# Substitutions in a minibinder against gamma-glutamylcyclotransferase

The target was gamma-glutamylcyclotransferase from Cytophagia.

Target sequence: MMPAYLFTYGTLRREFSNSFAQQLRQKALWCGKASLTGQLYDLGQYPAAVFETAQTQLVHGEVWLLTDFGPTIALLDDYEGTNDPTPEYVRVLVPVHLKNGETLLCWAYQYNFSVSGLPLIAHGDYWRWKNE

Starting binder sequence: MDKEIYYKLQNGEPISDEEYEKLEKALEILIKKKGASQKDAANLSGLYQGVKEFAGKNEKQYEFAREELVKLIKKDVEEEEFKSLFDEQ

Modelled complex:
């Protein structure tokens, strides 16, 4: 199957050293920093994003070009639990804004449970949050 | 019959697995003929993947992907030209 874009905002960002982030870096081309409209929450070990079009808040992350979508996304779907009967994350297509002004349609993992009571990461940057 | 696939895509009618295979090949031919940039190829491919993946599973995402894919195809080629790509397989 042909290529596709992925937006990462959590533990798959290239600043993280876990094995899945490393595998993504081996299988994909980093395209740059980007953002989308949404809200970011802290689950303690990893973040939860809800993608909202009516909100002014941003979720900051990165865009990757997946040159071989099928095998790569299957690996990431397993990591995110997307194939579970009641998935914690669902994979959706969303518009994402690069710093150069371009908008790309990207796959991204949206949190599928309630965010009620979770700490809001108001600045929208999970790496910053983890290093504050 | 193969030209009916594009009509199904335009109108949101069900597409079989065999028809998806033919549609995918037509899109690959379109990308090659245009000399599409890697960005344009990835956008068309991502929308196609969304149509295939969300059909019967996520109506909102399915309709978004389908409508955007049809828009991109129409931007690039005339209807009869796209239909002819099914004959080139």

All structures and binding outcomes described here were predicted computationally, not measured.

## Glu24Arg/Ala42Phe/Glu53Val

In the starting binder, the first parent sequence, Ala42 lay against target Pro3 and Tyr5, Glu53 formed a salt bridge with target Arg91, and Glu24 had no lasting contact. The variant was predicted to bind more weakly. Arg24 reached target Met2 and Phe42 added target Leu65, but the salt bridge disappeared and binder Gln38 lost Leu65. The missing charge pair and crowding by the ring may have outweighed the new contacts.

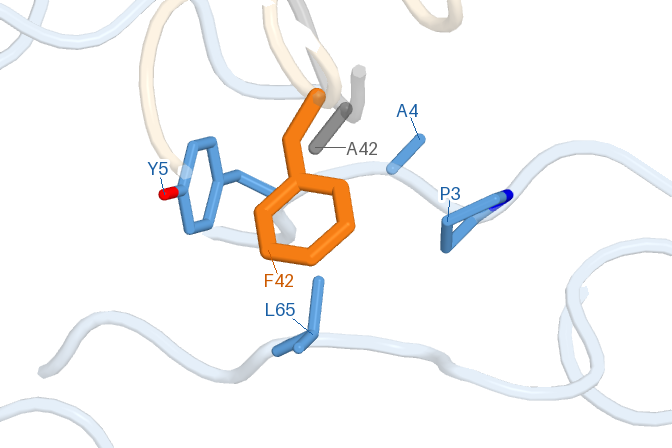
Ala42Phe beside target Pro3, Tyr5 and Leu65, with the old side chain in gray, the new one in orange and target residues in blue. In every panel, a dashed line is a polar contact in that particular model; the discussion ignores those that don't recur across predictions.

## Ala42Phe/Ser45Leu

The same substitution beside target Pro3 and Tyr5 was paired with one at Ser45, which touched target Met2 and Pro3 and hydrogen-bonded to the Pro3 backbone. Together they were predicted to impair binding. Leu45, lacking a hydroxyl, kept only Met2, while Phe42 again took over target Leu65 from binder Gln38. This stretch of the binder's third helix probably sat too close to the target for larger side chains.

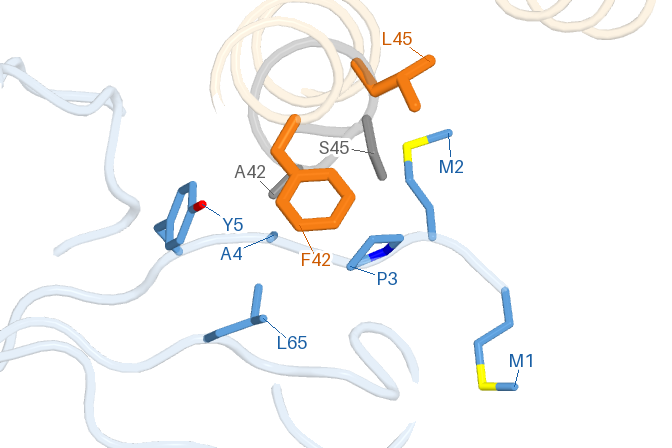
Ala42Phe and Ser45Leu with target Met2, Pro3, Tyr5 and Leu65.

## Gly46Ala/Ala65Leu

Binder Gly46 lightly touched target Pro3, Ala4, Leu93 and Trp107, and Ala65 just reached Leu93. The variant was a far poorer predicted binder. It could not be placed reliably on the target, so its contacts were unknown. Glycine may have allowed a close approach that even a methyl group obstructed, although the leucine could also have been responsible.

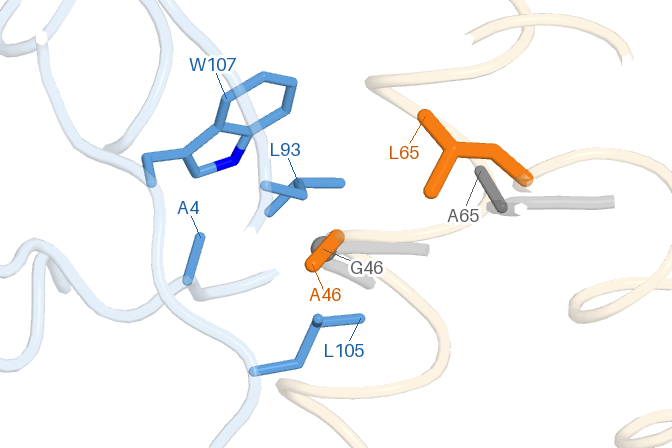
Gly46Ala and Ala65Leu with target Ala4, Leu93, Leu105 and Trp107.

## Glu24Tyr/Asn43Met

Binder Glu24 had no consistent partner, and Asn43 only grazed target Tyr5, Leu104 and Leu105. This variant was predicted to bind much more tightly and became the parent sequence. Met43 packed against those same residues, Tyr24 met target Met2, and binder Phe64 and Glu68 gained target Leu93 and Leu105, respectively. Flexible, nonpolar methionine plausibly suited this hydrophobic patch better than a short amide, though neither substitution was tested alone.

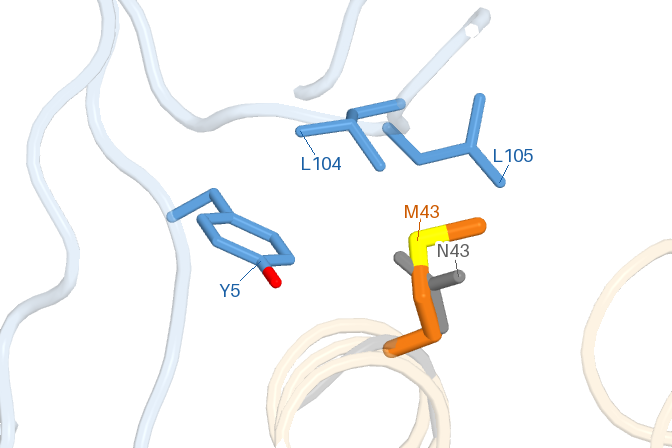
Asn43Met with target Tyr5, Leu104 and Leu105.

## Ala42Asn/Met43Asn/Ser45Met

In the new parent sequence, Ala42 rested on target Pro3, Ala4 and Tyr5, Met43 covered the Tyr5, Leu104 and Leu105 patch, and Ser45 bonded to the Pro3 backbone. Replacing them was predicted to destabilize the complex greatly. Asn42 hydrogen-bonded to target Tyr5 and Asn43 to the Leu105 backbone, while Met45 merely brushed target Met2. The new polar bonds apparently could not make up for the lost packing.

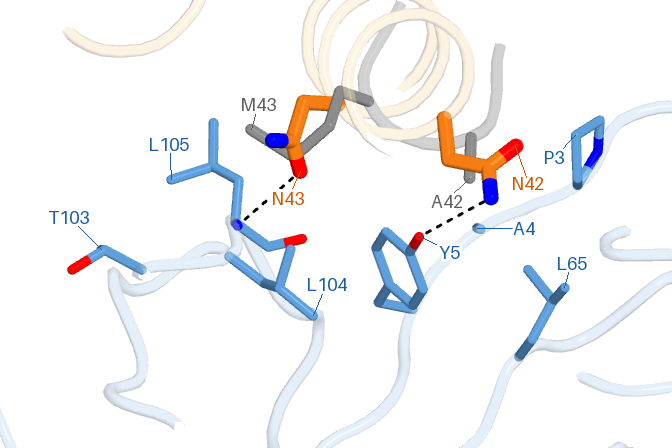
Ala42Asn and Met43Asn with target Pro3, Tyr5, Leu104 and Leu105.

## Ala42Asp/Phe64Leu

Binder Ala42 faced target Pro3, Ala4 and Tyr5, while Phe64 spanned target Leu93 and Leu105. Much weaker binding was predicted for this variant. Asp42 hydrogen-bonded to Tyr5 and reached target Leu65, but Leu64 retained only Leu105. Partly burying a carboxylate was probably costly, and the smaller leucine covered less of the hydrophobic strands.

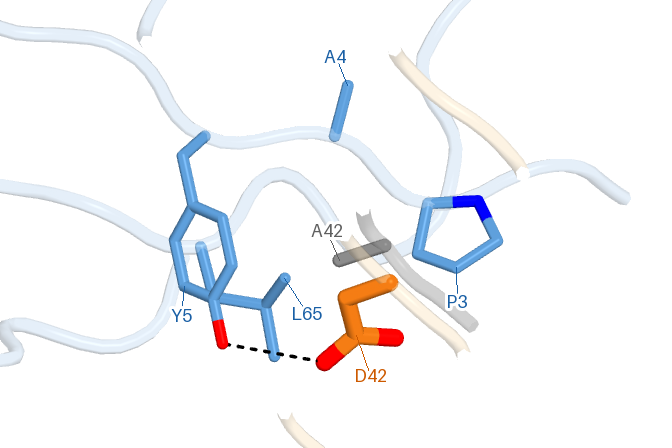
Ala42Asp with target Pro3, Ala4, Tyr5 and Leu65.

## Leu27Phe/Met43Tyr/Ala65Val

Binder Leu27 and Ala65 made marginal contact with target Met2 and Leu93, respectively, and Met43 lay across target Tyr5, Leu104 and Leu105. The substitutions were predicted to be very harmful. Tyr43 held only Leu105, Phe27 had no stable contact, Val65 added nothing, and binder Phe64 lost Leu93. A rigid ring may have fitted the patch less well than methionine, and polar contacts gained elsewhere did not compensate.

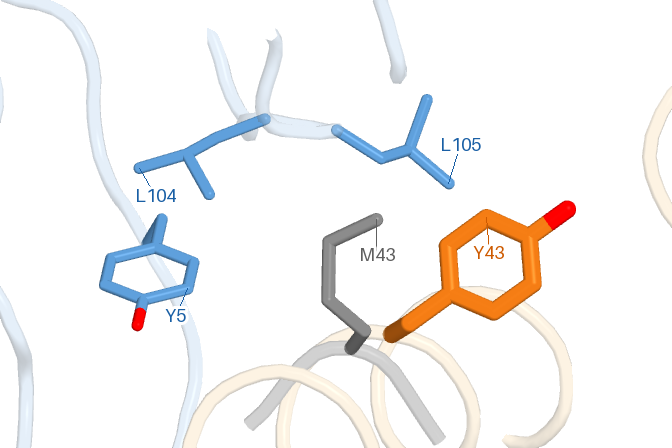
Met43Tyr with target Tyr5, Leu104 and Leu105.

## Tyr24Ile/Ala41Phe/Gly46Leu

Binder Tyr24 leaned on target Met2, Ala41 skimmed target Pro3, and Gly46 lay just within reach of target Pro3, Ala4, Leu93 and Trp107. The variant was predicted to bind far more weakly. Ile24 nearly lost Met2, yet Phe41 packed against Pro3 and Leu46 against target Ala4, Tyr5, Leu93, Leu105, Cys106 and Trp107. These added contacts did not explain the result, though they could have reflected overcrowding.

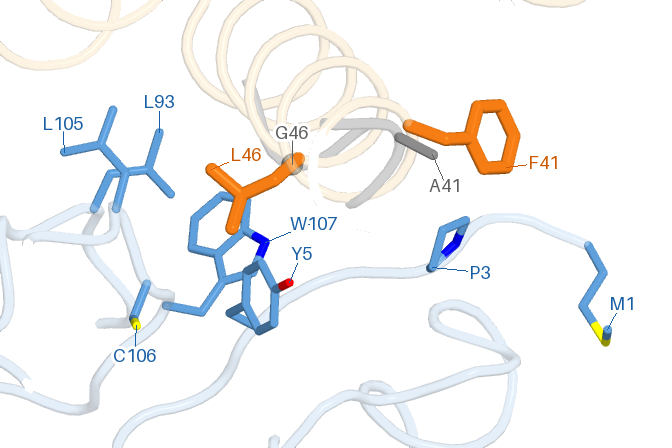
Gly46Leu and Ala41Phe with target Pro3, Tyr5, Leu93, Leu105 and Trp107.

## Tyr24Ile/Gln38Met

Binder Tyr24 contacted target Met2, and Gln38 contacted target Leu65. Changing both gave a poorer predicted binder. Ile24 still met Met2, and Met38 kept Leu65 while adding target Pro3, so the contacts offered no clear reason.

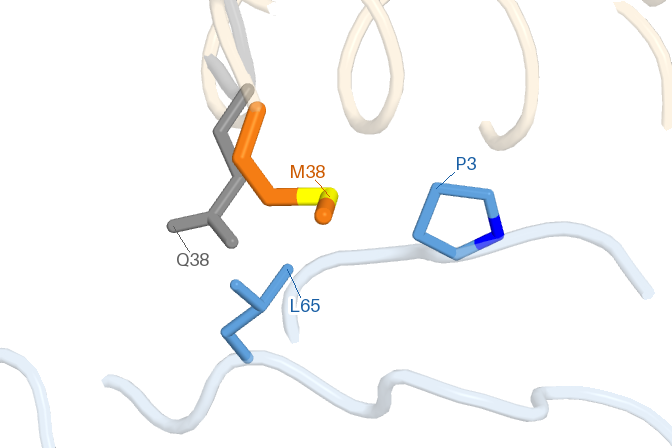
Gln38Met with target Pro3 and Leu65.

## Tyr24Ser/Leu27Tyr/Gln49Ala

Target Met2 was touched by binder Tyr24 and, faintly, Leu27, while binder Gln49 lay against target Phe69. The combination was predicted to impair binding severely. Ser24 hardly reached Met2 and Tyr27 found no regular partner, although Ala49 retained Phe69. Reduced cover of the nonpolar Met2 side chain was one possible cause.

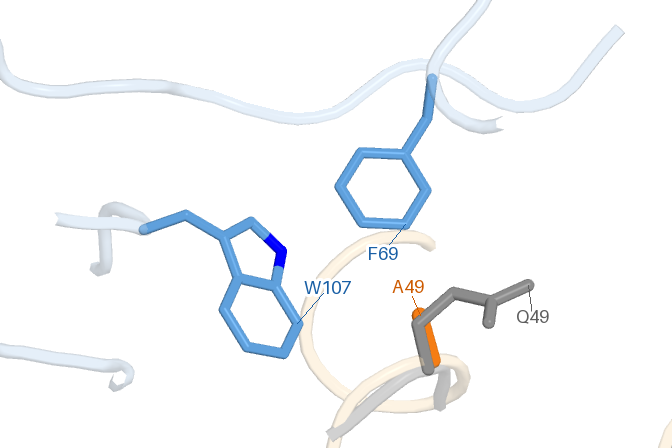
Gln49Ala with target Phe69 and Trp107.

## Glu28Arg/Ala42Lys

Binder Glu28 had no persistent contact in the parent sequence, whereas Ala42 nestled against target Pro3, Ala4 and Tyr5. The pair was predicted to be strongly destabilizing. The binder adopted a different pose, with Lys42 touching target Gln110 and hydrogen-bonding to target Asn112, and Arg28 still unengaged. The original site probably could not accommodate a long, charged side chain at position 42.

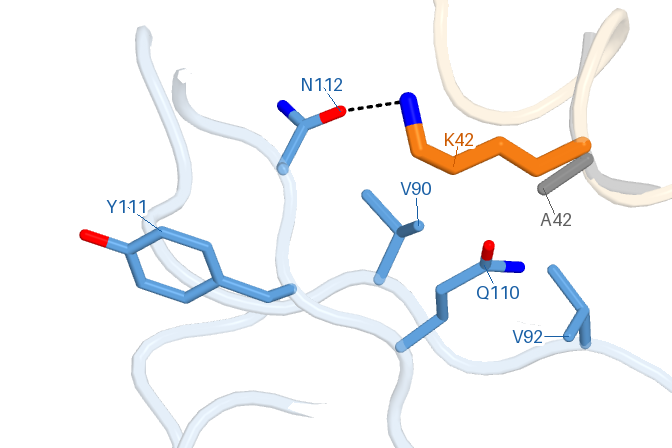
Ala42Lys with target Gln110, Tyr111 and Asn112, with the old binder superimposed on the new pose.

## Lys39Phe/Ala42Val/Glu53Asp

Binder Lys39 formed a salt bridge with target Glu102 and touched Leu104, Ala42 sat on target Pro3, Ala4 and Tyr5, and Glu53 paired with target Arg91. The result was a much poorer predicted binder, with no dependable model of the complex. Removing one charge, shortening the reach of another and adding a branched side chain at a close contact could each have contributed.

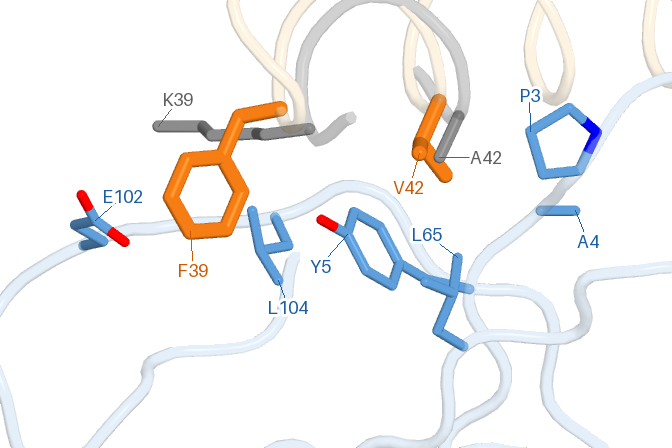
Ala42Val and Lys39Phe with target Pro3, Tyr5, Glu102 and Leu104.

## Ser45Gly/Lys52Tyr/Val77Thr

Binder Ser45 touched target Met2 and Pro3 and hydrogen-bonded to the Pro3 backbone; neither Lys52 nor Val77 consistently reached the target. These substitutions were predicted to improve binding and were carried forward. Gly45 made only slight contact, and Tyr52 and Thr77 stayed off the interface. However, binder Leu27 and Ile31 now packed against Met2, and Tyr24 hydrogen-bonded to its backbone. Removing the serine side chain may have let the target's N-terminus settle against the binder's second helix, although this substitution was not isolated.

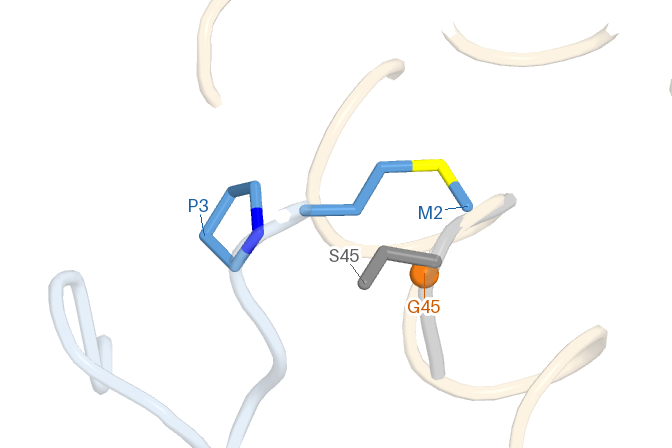
Ser45Gly with target Met2 and Pro3.

## Tyr24Glu/Leu47Ala

Binder Tyr24 now lay against target Met1 and Met2 and bonded to the Met2 backbone, while Leu47 touched target Leu105. The variant was a better predicted binder and became the parent sequence. Both new residues made only glancing contacts, but binder Glu53, Gln61 and Phe64 gained packing with target Trp107, Leu93 and Pro95, respectively. A smaller residue at 47 perhaps let the helices seat better on the target's strands. The return to Glu24 showed that tyrosine was dispensable in this background.

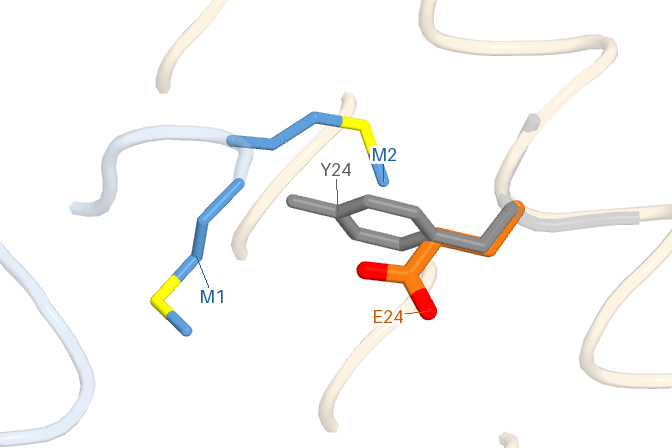
Tyr24Glu with target Met1 and Met2.

## Ala42Ile/Tyr48Phe

Binder Ala42 still contacted target Pro3, Ala4 and Tyr5, and Tyr48 rested on target Met2. The substitutions were predicted to be harmful. Both new residues kept those contacts and Ile42 added target Leu65, but binder Gln38 lost Leu65, Ile31 lost Met2, and Glu28 lost a hydrogen bond to the target's Met1 backbone. Extra bulk at 42 may again have disturbed its neighbors.

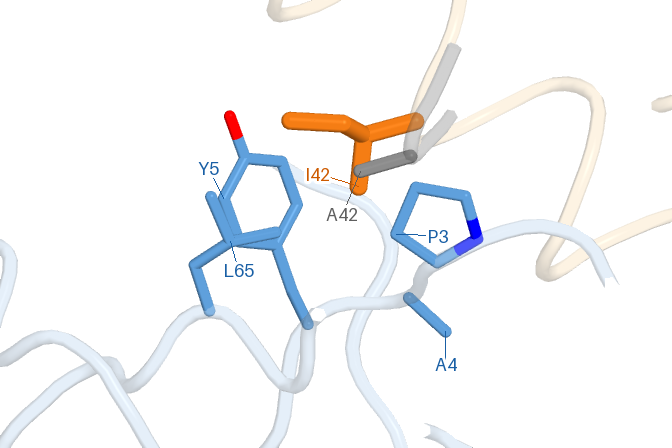
Ala42Ile with target Pro3, Ala4, Tyr5 and Leu65.

## Glu53Trp/Ala65Phe

Binder Glu53 paired with target Arg91 and lay against Trp107, while Ala65 scarcely reached target Leu93. With both made aromatic, the variant was predicted to bind much more weakly. No reliable binding arrangement emerged. Tryptophan could not supply the salt bridge, and phenylalanine was possibly too large for the space beside Leu93.

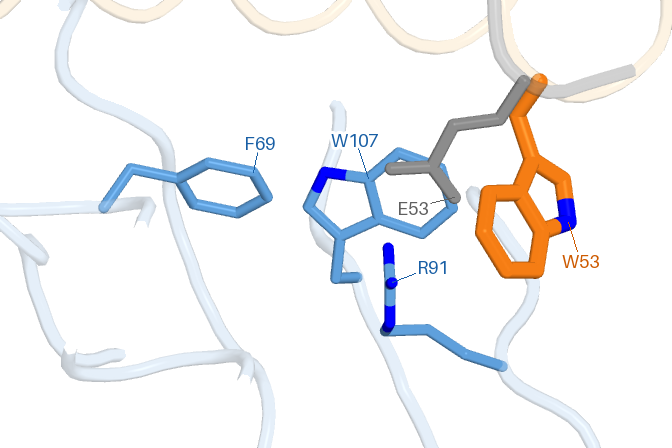
Glu53Trp with target Phe69, Arg91 and Trp107.

## Leu27Glu/Phe64Tyr

Binder Leu27 packed against target Met2, and Phe64 against target Leu93, Pro95 and Leu105. This pair was predicted to destabilize the complex substantially. Glu27 lost Met2, and binder Glu28 traded its bond to the target's Met1 backbone for contact with Met2. Tyr64 kept the ring's partners. A charge beside the methionine was a likely penalty, as was a hydroxyl in nonpolar surroundings.

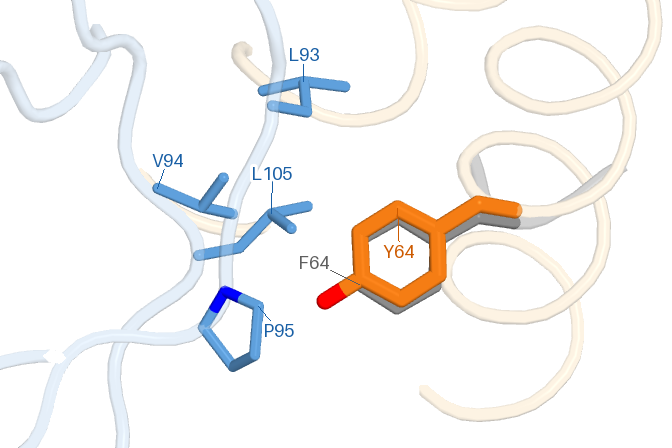
Phe64Tyr with target Leu93, Pro95 and Leu105.

## Leu44Tyr/Ala65Leu/Leu72Val

Binder Leu44, Ala65 and Leu72 grazed target Met2, Leu93 and Leu105, respectively. Their replacement was predicted to impair binding greatly. Tyr44 remained peripheral and Val72 lost contact. Leu65 packed against Leu93 and Leu105, but binder Gln49 and Glu53 lost their packing with target Trp107, as did Gln61 with Leu93. The leucine may have acted as a wedge between the surfaces.

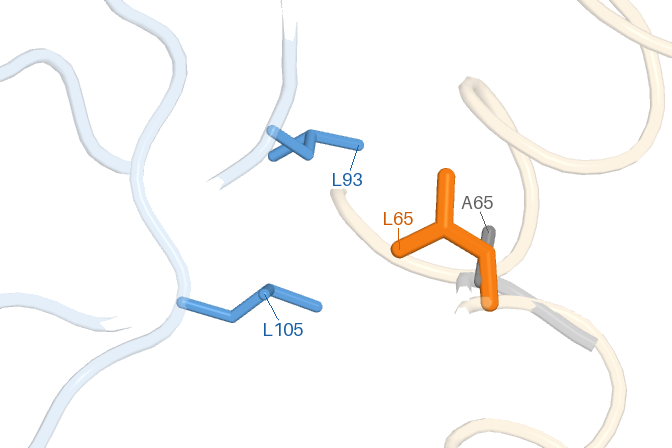
Ala65Leu with target Leu93 and Leu105.

## Asn43Met/Ser45Gly/Leu47Ala/Lys52Tyr/Val77Thr

The best design was the Tyr24Glu/Leu47Ala variant, which carried these five net substitutions and was predicted to bind far more tightly than the starting binder. Its interface was modelled with confidence.

Final binder sequence: MDKEIYYKLQNGEPISDEEYEKLEKALEILIKKKGASQKDAAMLGGAYQGVYEFAGKNEKQYEFAREELVKLIKKDTEEEEFKSLFDEQ

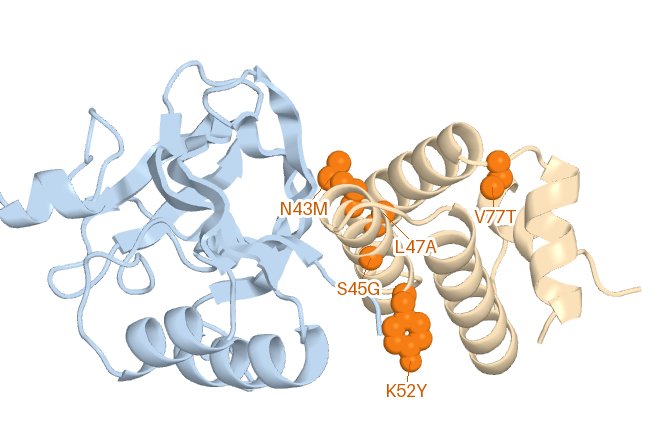
The final complex, with the target in pale blue, the binder in pale orange and side chains that differ from the start as orange spheres.

The predictions favored nonpolar cover of the target's strands and N-terminus, although substitutions always came in groups, so individual preferences remained inferences. The favored binder placed flexible Met43 on target Tyr5, Leu104 and Leu105, aromatic Phe64 on target Leu93, Pro95 and Leu105, and Leu27, Ile31 and Tyr48 around target Met2. Binder Gln49 and Phe54 covered target Trp107. Polar contacts completed the site: salt bridges from binder Lys39 to target Glu102 and from binder Glu53 to target Arg91, and a hydrogen bond from binder Gln61 to the target's Leu93 backbone.

Between these anchors, the predictions favored small binder residues: alanine at 42, 47 and 65, and glycine at 45 and 46. They argued against bulk at 42, 45, 46 or 65, charge at 27 or 42, asparagine or tyrosine at 43, and disruption of either salt bridge, even where a variant gained contacts in exchange.